# Antibody Fv variants against a DUF1842 domain-containing protein

The target was a DUF1842 domain-containing protein: MSDLLAGAYLAKGTIGNVGTPGAPIASFSLVVVPSQNSVSGTVVITQAVHGPDSHIVVPVTGKIYATGFGQFTQVVSLKGQYVHTFPPPAIGAFLADFDAHLAIDGSWNGTGGFSYYQHDIENVPVKAAANLQAELA

The starting Fv was: VH: QVQLVQSGAEVKKPGASVKVSCKASGYTRNDLTFNWMRQAPGQGLEWMGWIHIESGVTKYADKFQGRVTFTLDTSISTAYMELSRLRSDDTAVYYCARNNSTKQAAAYWGQGTLVTVSS VL: DVVMTQSPLSLPVTLGQPASISCRSSQSLLDSDGNNFLHWYLQKPGQSPQLLIYKASNRASGVPDRFSGSGSGTDFTLKISRVEAEDVGVYYCMQMLNHPLTFGQGTKLEIK

The predicted pose of the binder on its target:
């Protein structure tokens, strides 16, 4: 706790109904610094569709707070913006907002949701990735 | 240090709504989750749900889903619980309590608010 | 839902004598880090509940050392080594591991 980076770690996982055809999935890769209640990194939104909307990369920042519960020990909020490009044949782009909210355990499993552009995804699973348990070296 | 002061007793008729306030004074860092509990006369304690102030994340017990709403006014450090479609078995003392995140327990309790539902 | 069962529900005790309250849960309250998410509260007459013991065995700040908690998994015990008049009230165990959060029925401690 005296080191600014003491207890910092990487968190990777997904927000969404993985395995449901066509469901948007937000894959997160985050650096978590609990001593500062801060989170930062990247969210990649994927969907099994054709065109440029199948893969959206969002730089994000956010906050993490302890809750005092055993199941949902932490809450996380994320915010970011990304350049939204129109699918062909349209031409153009604009800056769209991304927001996410998570209620998770210490292993980053739980429930949450996210919104991007005109989409609002609620009450979906948050699941840790296979190498979430790796510590920063 | 943390004190929670709740609004006063209320008498309501069946079908009405009630909104109980819980004002916090004296902050402890990282203790921003409010639980709501109730206790019917002569009965035990029942958890209703919680809200986290900074994130806005809520969880409601299934029994109350659709009838209860937790809200916040952060400018005056006050949490609210609104229970709608009241019935006589909603008569209870309603408590707010803040978690202590280090102890992982509901550690700071308000004084309670009696809500009486009668025709 | 995790069911919390306390015994006894009524506990008359002579001043200065020990008291013991049992709490059993329908599911283990032990998390992967070895913490038991079981807490004990005292509700004195006319008051709101106050935290006595958190995570099975840790006394909350200001709680006299005559109160102790023990147990793990599904079976937990609150002990009072020497009951005093100020200990009168209803004792509740509470689990905070799984949602919905649940309480035991309460144990009413009275002086004989």

All structures and effects described here were computed, not measured.

## The residues around F69

Trial 1 made L:F37V/L:L97D in the starting Fv, the first template (H: and L: mark the binder's chains, target residues have no prefix, and numbering is sequential along each chain). L:F37 lay against the loop residues F69 and G70, while L:L97 touched G70 and shared a backbone hydrogen bond with Q71. Relative to the template, the pair made the Fv a poorer predicted binder. The variant could not be placed reliably, but a smaller side chain and a new charge may have weakened the packing against the loop.

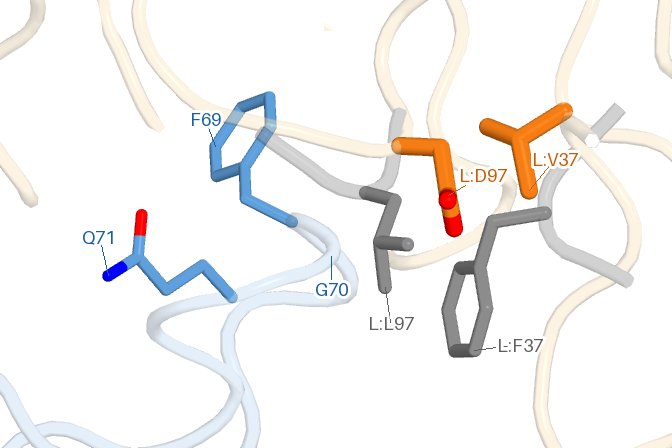
L:F37V/L:L97D is shown beside F69, G70 and Q71, with old side chains gray, new ones orange and target residues blue. These views use one predicted model apiece and draw its polar contacts as dashes; the discussion ignores those that don't recur across predictions.

Trial 2 tried H:T33V/H:W50Y. Both original residues contacted F69, and H:W50 also reached V75 on a target strand. Put simply, the Fv was predicted to stick less tightly. The new geometry was uncertain, though tyrosine may have bridged F69 and V75 less well than the larger tryptophan.

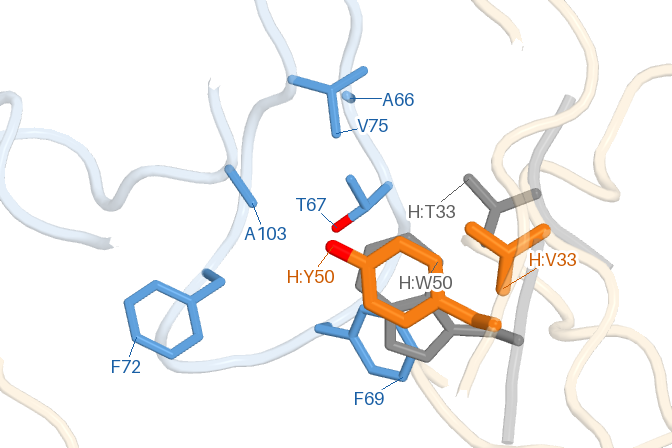
H:T33V/H:W50Y is shown near T67, F69, F72 and V75.

Trial 3 changed that bridging tryptophan alone, with H:W50M. The modelled interaction became far weaker than the template's. No dependable pose emerged, but flexible methionine probably could not replace the broad, flat indole against F69 and V75.

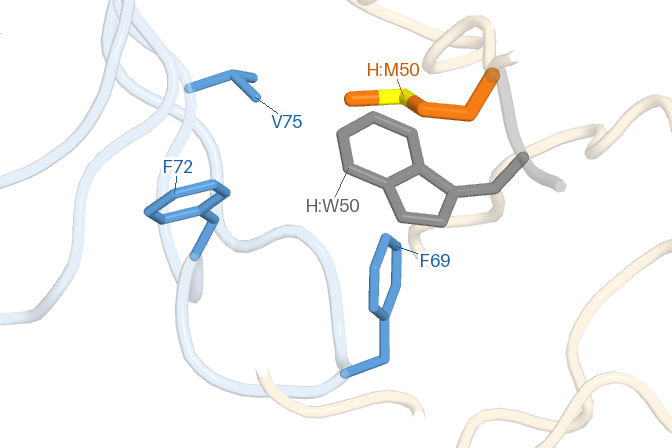
H:W50M is shown with F69, F72 and V75.

## Heavy-chain positions facing the strands and loop

Trial 4 combined H:S55Y/H:S101T, at serines that only grazed V75 and G68, respectively. Owing to these edits, the predicted complex weakened sharply. Its structure was unclear, so crowding by either larger side chain was only a possible explanation.

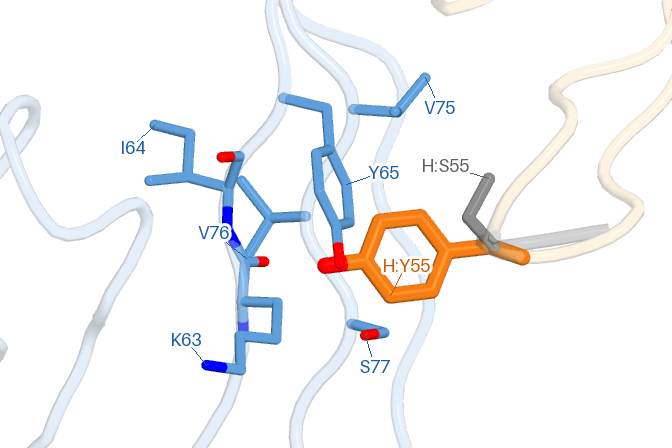
H:S55Y is laid onto the template's pose near K63, Y65, V75 and S77.

Trial 5 made H:N30Y/H:S101L. H:N30 had no consistent target contact, and H:S101 brushed G68. This variant was expected to bind far less avidly than the template, and its contacts could not be assigned. Both trials that enlarged H:S101 fared badly, suggesting limited room there, although neither isolated that edit.

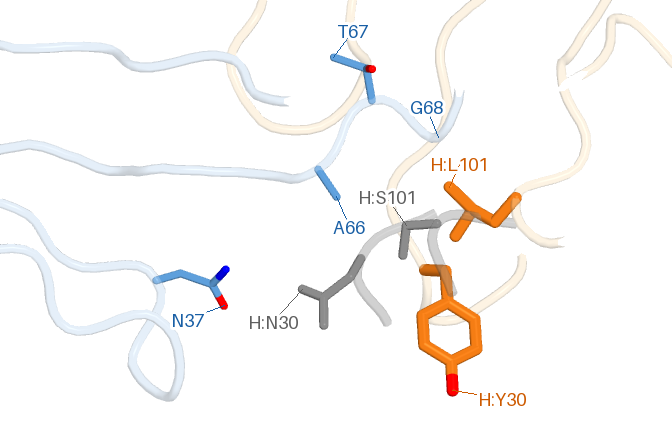
H:N30Y/H:S101L is shown with N37, A66, T67 and G68.

Trial 6, H:W50F/H:E54D, shrank the ring lying against F69 and V75 and shortened the acidic side chain resting on Y65. According to the prediction, the variant bound far worse than the template. It had no trustworthy pose, but the result fitted a need for the full indole, with any cost of H:E54D unresolved.

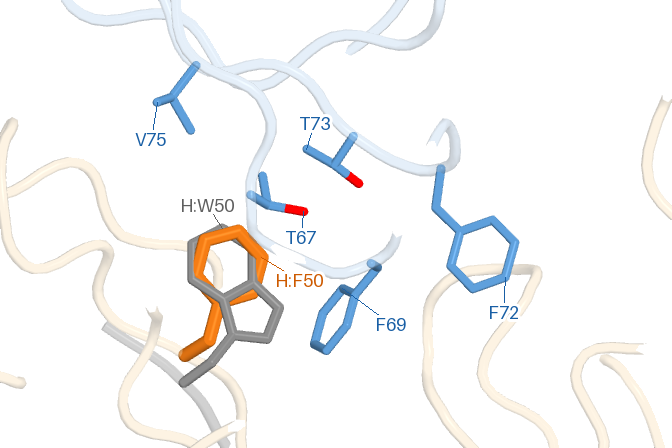
H:W50F is shown near F69, F72 and V75.

Trial 7 introduced H:N35D/H:N99Q. H:N35 contacted F69, while H:N99 skimmed T67, G68 and F69. The pair made the Fv a much poorer predicted binder than the template. No clear arrangement emerged; a charge beside the phenyl ring could have been costly, as could a longer amide beside the loop.

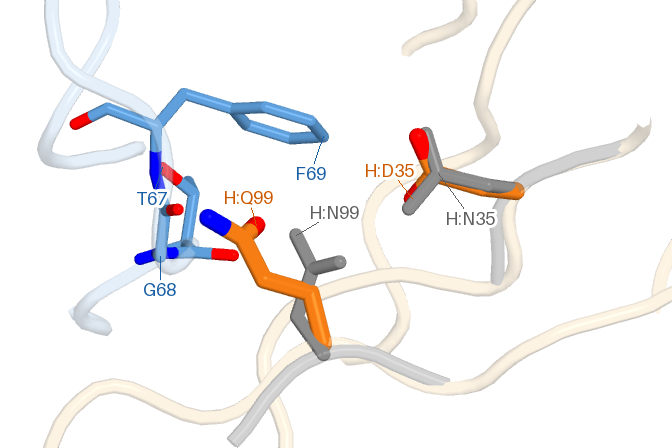
H:N35D/H:N99Q is laid onto the template's pose beside T67, G68 and F69.

Trial 8 made the single edit H:T33L, at a CDR-H1 threonine touching F69. In short, the Fv was predicted to stick more tightly, and it became the template. Leucine kept the F69 contact, and H:Q104 gained a hydrogen bond to the G68 backbone. Meanwhile, G70 lost its contact with L:F37 and its backbone hydrogen bond with L:M96. The larger nonpolar side chain may have reseated the loop, but this mixed exchange did not clearly explain the gain.

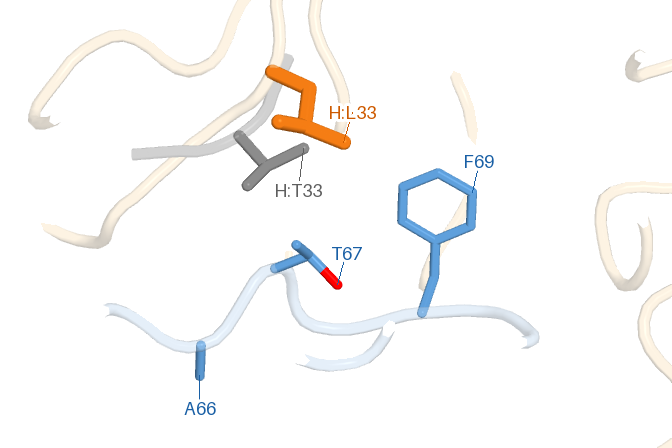
H:T33L is shown with A66, T67 and F69.

## CDR-L3 and the residues near Y65

Trial 9 tried H:S55L/L:M96S. In this template, H:S55 rested against Y65 and L:M96 against F69. Relative to the template, the computed interaction was far weaker. The new contacts were uncertain, and this trial alone could not separate the two edits.

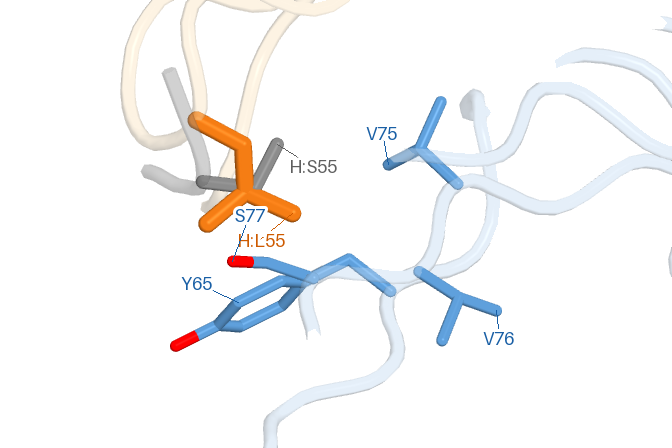
H:S55L is shown with Y65, V75, V76 and S77.

Trial 10 tested L:M96S by itself, replacing the methionine beside F69. With this edit, the modelled complex weakened greatly, so it was enough to account for the previous result. No reliable pose was found, but short, polar serine probably left one side of the phenyl ring uncovered.

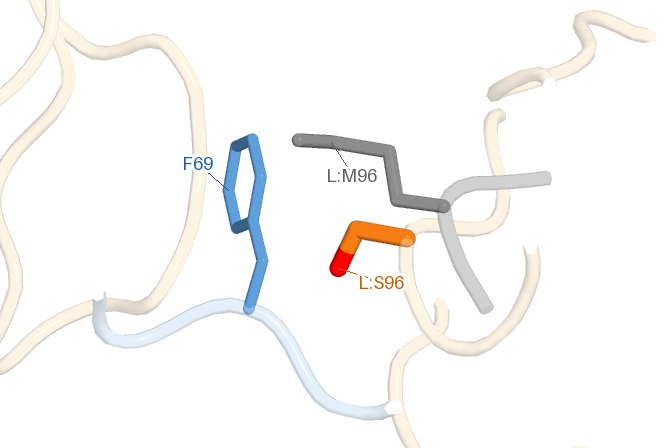
L:M96S is shown beside F69.

Trial 11 made H:D31F, at an aspartate in only glancing contact with Y65 and A66. The variant was expected to bind much less avidly than the template. Its placement was uncertain, and the sparse original contacts did not explain so large a loss.

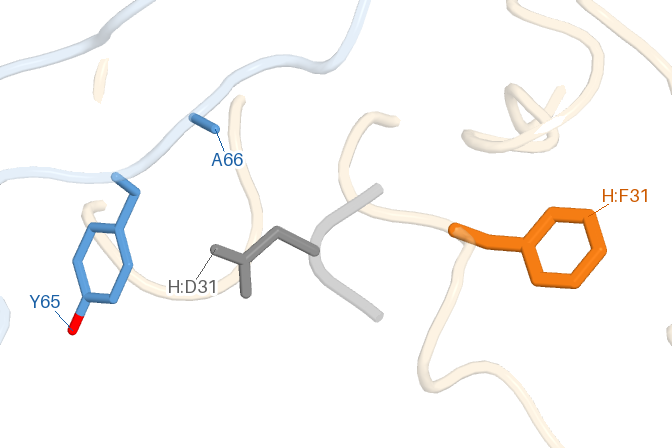
H:D31F is laid onto the template's pose beside Y65 and A66.

Trial 12, H:D31W/L:L97Y, changed the same aspartate along with the leucine that met G70 and the Q71 backbone. The prediction had this variant binding far worse than the template, with no settled pose. As in trial 11, an aromatic ring or the loss of charge may have disturbed CDR-H1, although L:L97Y could also have contributed.

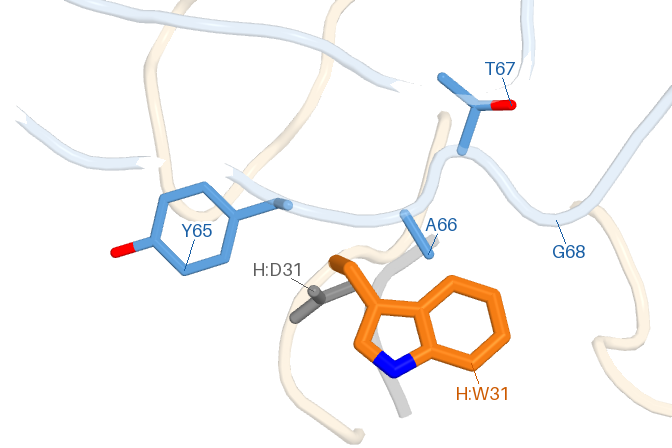
H:D31W is shown with Y65, A66, T67 and G68.

## The strand face and the adjoining loop

Trial 13 combined H:N35I/H:S55L. H:N35 had no persistent target contact in this template, and H:S55 touched Y65. The pair made the Fv a better predicted binder and was carried forward. H:I35 still lacked a steady contact, but H:L55 spread across K63, Y65, V75, V76 and S77. Elsewhere, H:L32 reached T67, and H:H52 and H:N99 formed hydrogen bonds to the backbones of A66 and T67, respectively, while H:K59 lost its bond to T111. Leucine plausibly suited this partly hydrophobic strand face, though neither edit was tested alone. Any such benefit in trial 9 was presumably masked by L:M96S.

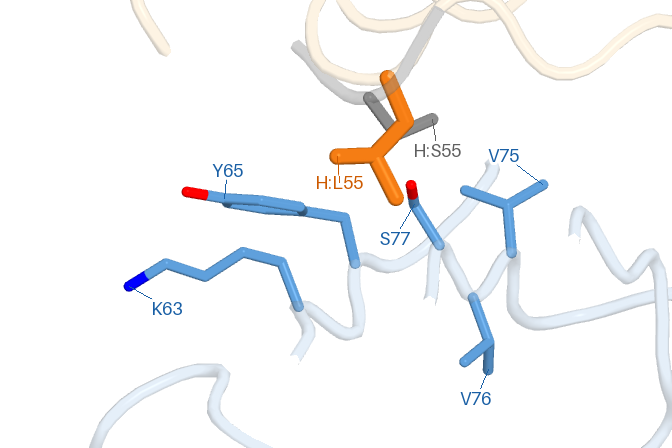
H:S55L is shown with K63, Y65, V75, V76 and S77.

Trial 14 made H:L33T/L:L97G, restoring the starting threonine. H:L33 had been touching T67 and F69, and L:L97 still met G70 and the Q71 backbone. Put simply, the Fv was predicted to hold the target more tightly, and it became the template. H:T33 contacted only F69, while L:G97 gave up G70 but kept the Q71 hydrogen bond, which needed no side chain. H:I35 now reached F69, and the hydrogen bonds from H:K59 to T111 and from L:M96 to G70 returned. Less bulk may have let the loop settle closer, with the preferred size at heavy position 33 depending on its neighbours. Neither edit could be credited separately.

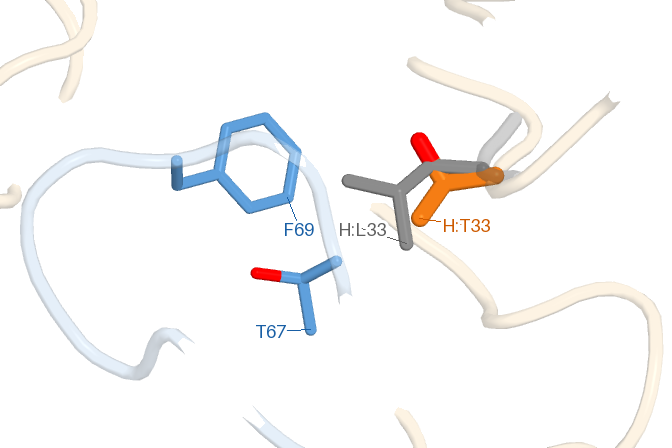
H:L33T is shown with T67 and F69.

Trial 15 tried H:W50R/H:L55W, replacing the tryptophan between F69 and V75 and the leucine lying across the strands. The predicted interaction was far weaker than the template's. The contacts could not be modelled reliably, but arginine probably suited the hydrophobic site poorly, and the new tryptophan may have been too bulky.

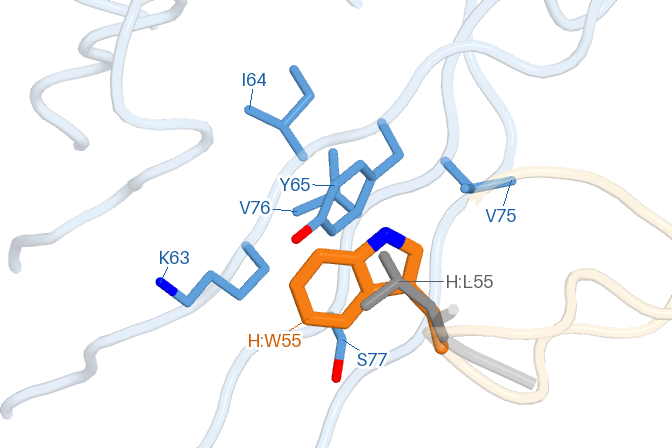
H:L55W is laid onto the template's pose near K63, Y65, V75 and S77.

## The whole interface

The best design came from trial 14 and differed from the start by H:N35I/H:S55L/L:L97G. It had a confidently modelled interface and was predicted to bind far better than the starting Fv.

Its sequence was: VH: QVQLVQSGAEVKKPGASVKVSCKASGYTRNDLTFIWMRQAPGQGLEWMGWIHIELGVTKYADKFQGRVTFTLDTSISTAYMELSRLRSDDTAVYYCARNNSTKQAAAYWGQGTLVTVSS VL: DVVMTQSPLSLPVTLGQPASISCRSSQSLLDSDGNNFLHWYLQKPGQSPQLLIYKASNRASGVPDRFSGSGSGTDFTLKISRVEAEDVGVYYCMQMGNHPLTFGQGTKLEIK

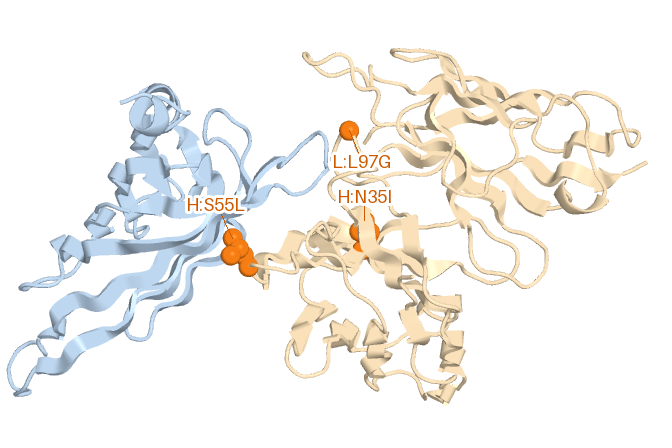
The whole final complex is shown with the target pale blue, the binder pale orange and side chains that differ from the start as orange spheres.

The predictions favored a largely nonpolar pocket for F69, lined by H:T33, H:I35, H:W50, L:F37, L:M96, L:H99 and L:L101. Single edits most clearly supported the broad indole of H:W50 and the long, nonpolar side chain of L:M96. Heavy position 33 accepted threonine or leucine, depending on context. On the strands, the favored design placed aliphatic H:L55 across Y65 and V75, alongside H:H52, H:E54 and H:V57. Hydrogen bonds to A66, T67, G70, Q71 and T111 completed the interface, and glycine sufficed at light position 97.

The predictions argued against replacing H:W50, shrinking L:M96 to serine, or putting an aromatic ring in place of H:D31. On the weaker evidence of paired edits, they also disfavored new charges around F69 and G70, aromatic rings at heavy position 55, a smaller residue for L:F37, and larger ones for H:N99 or H:S101.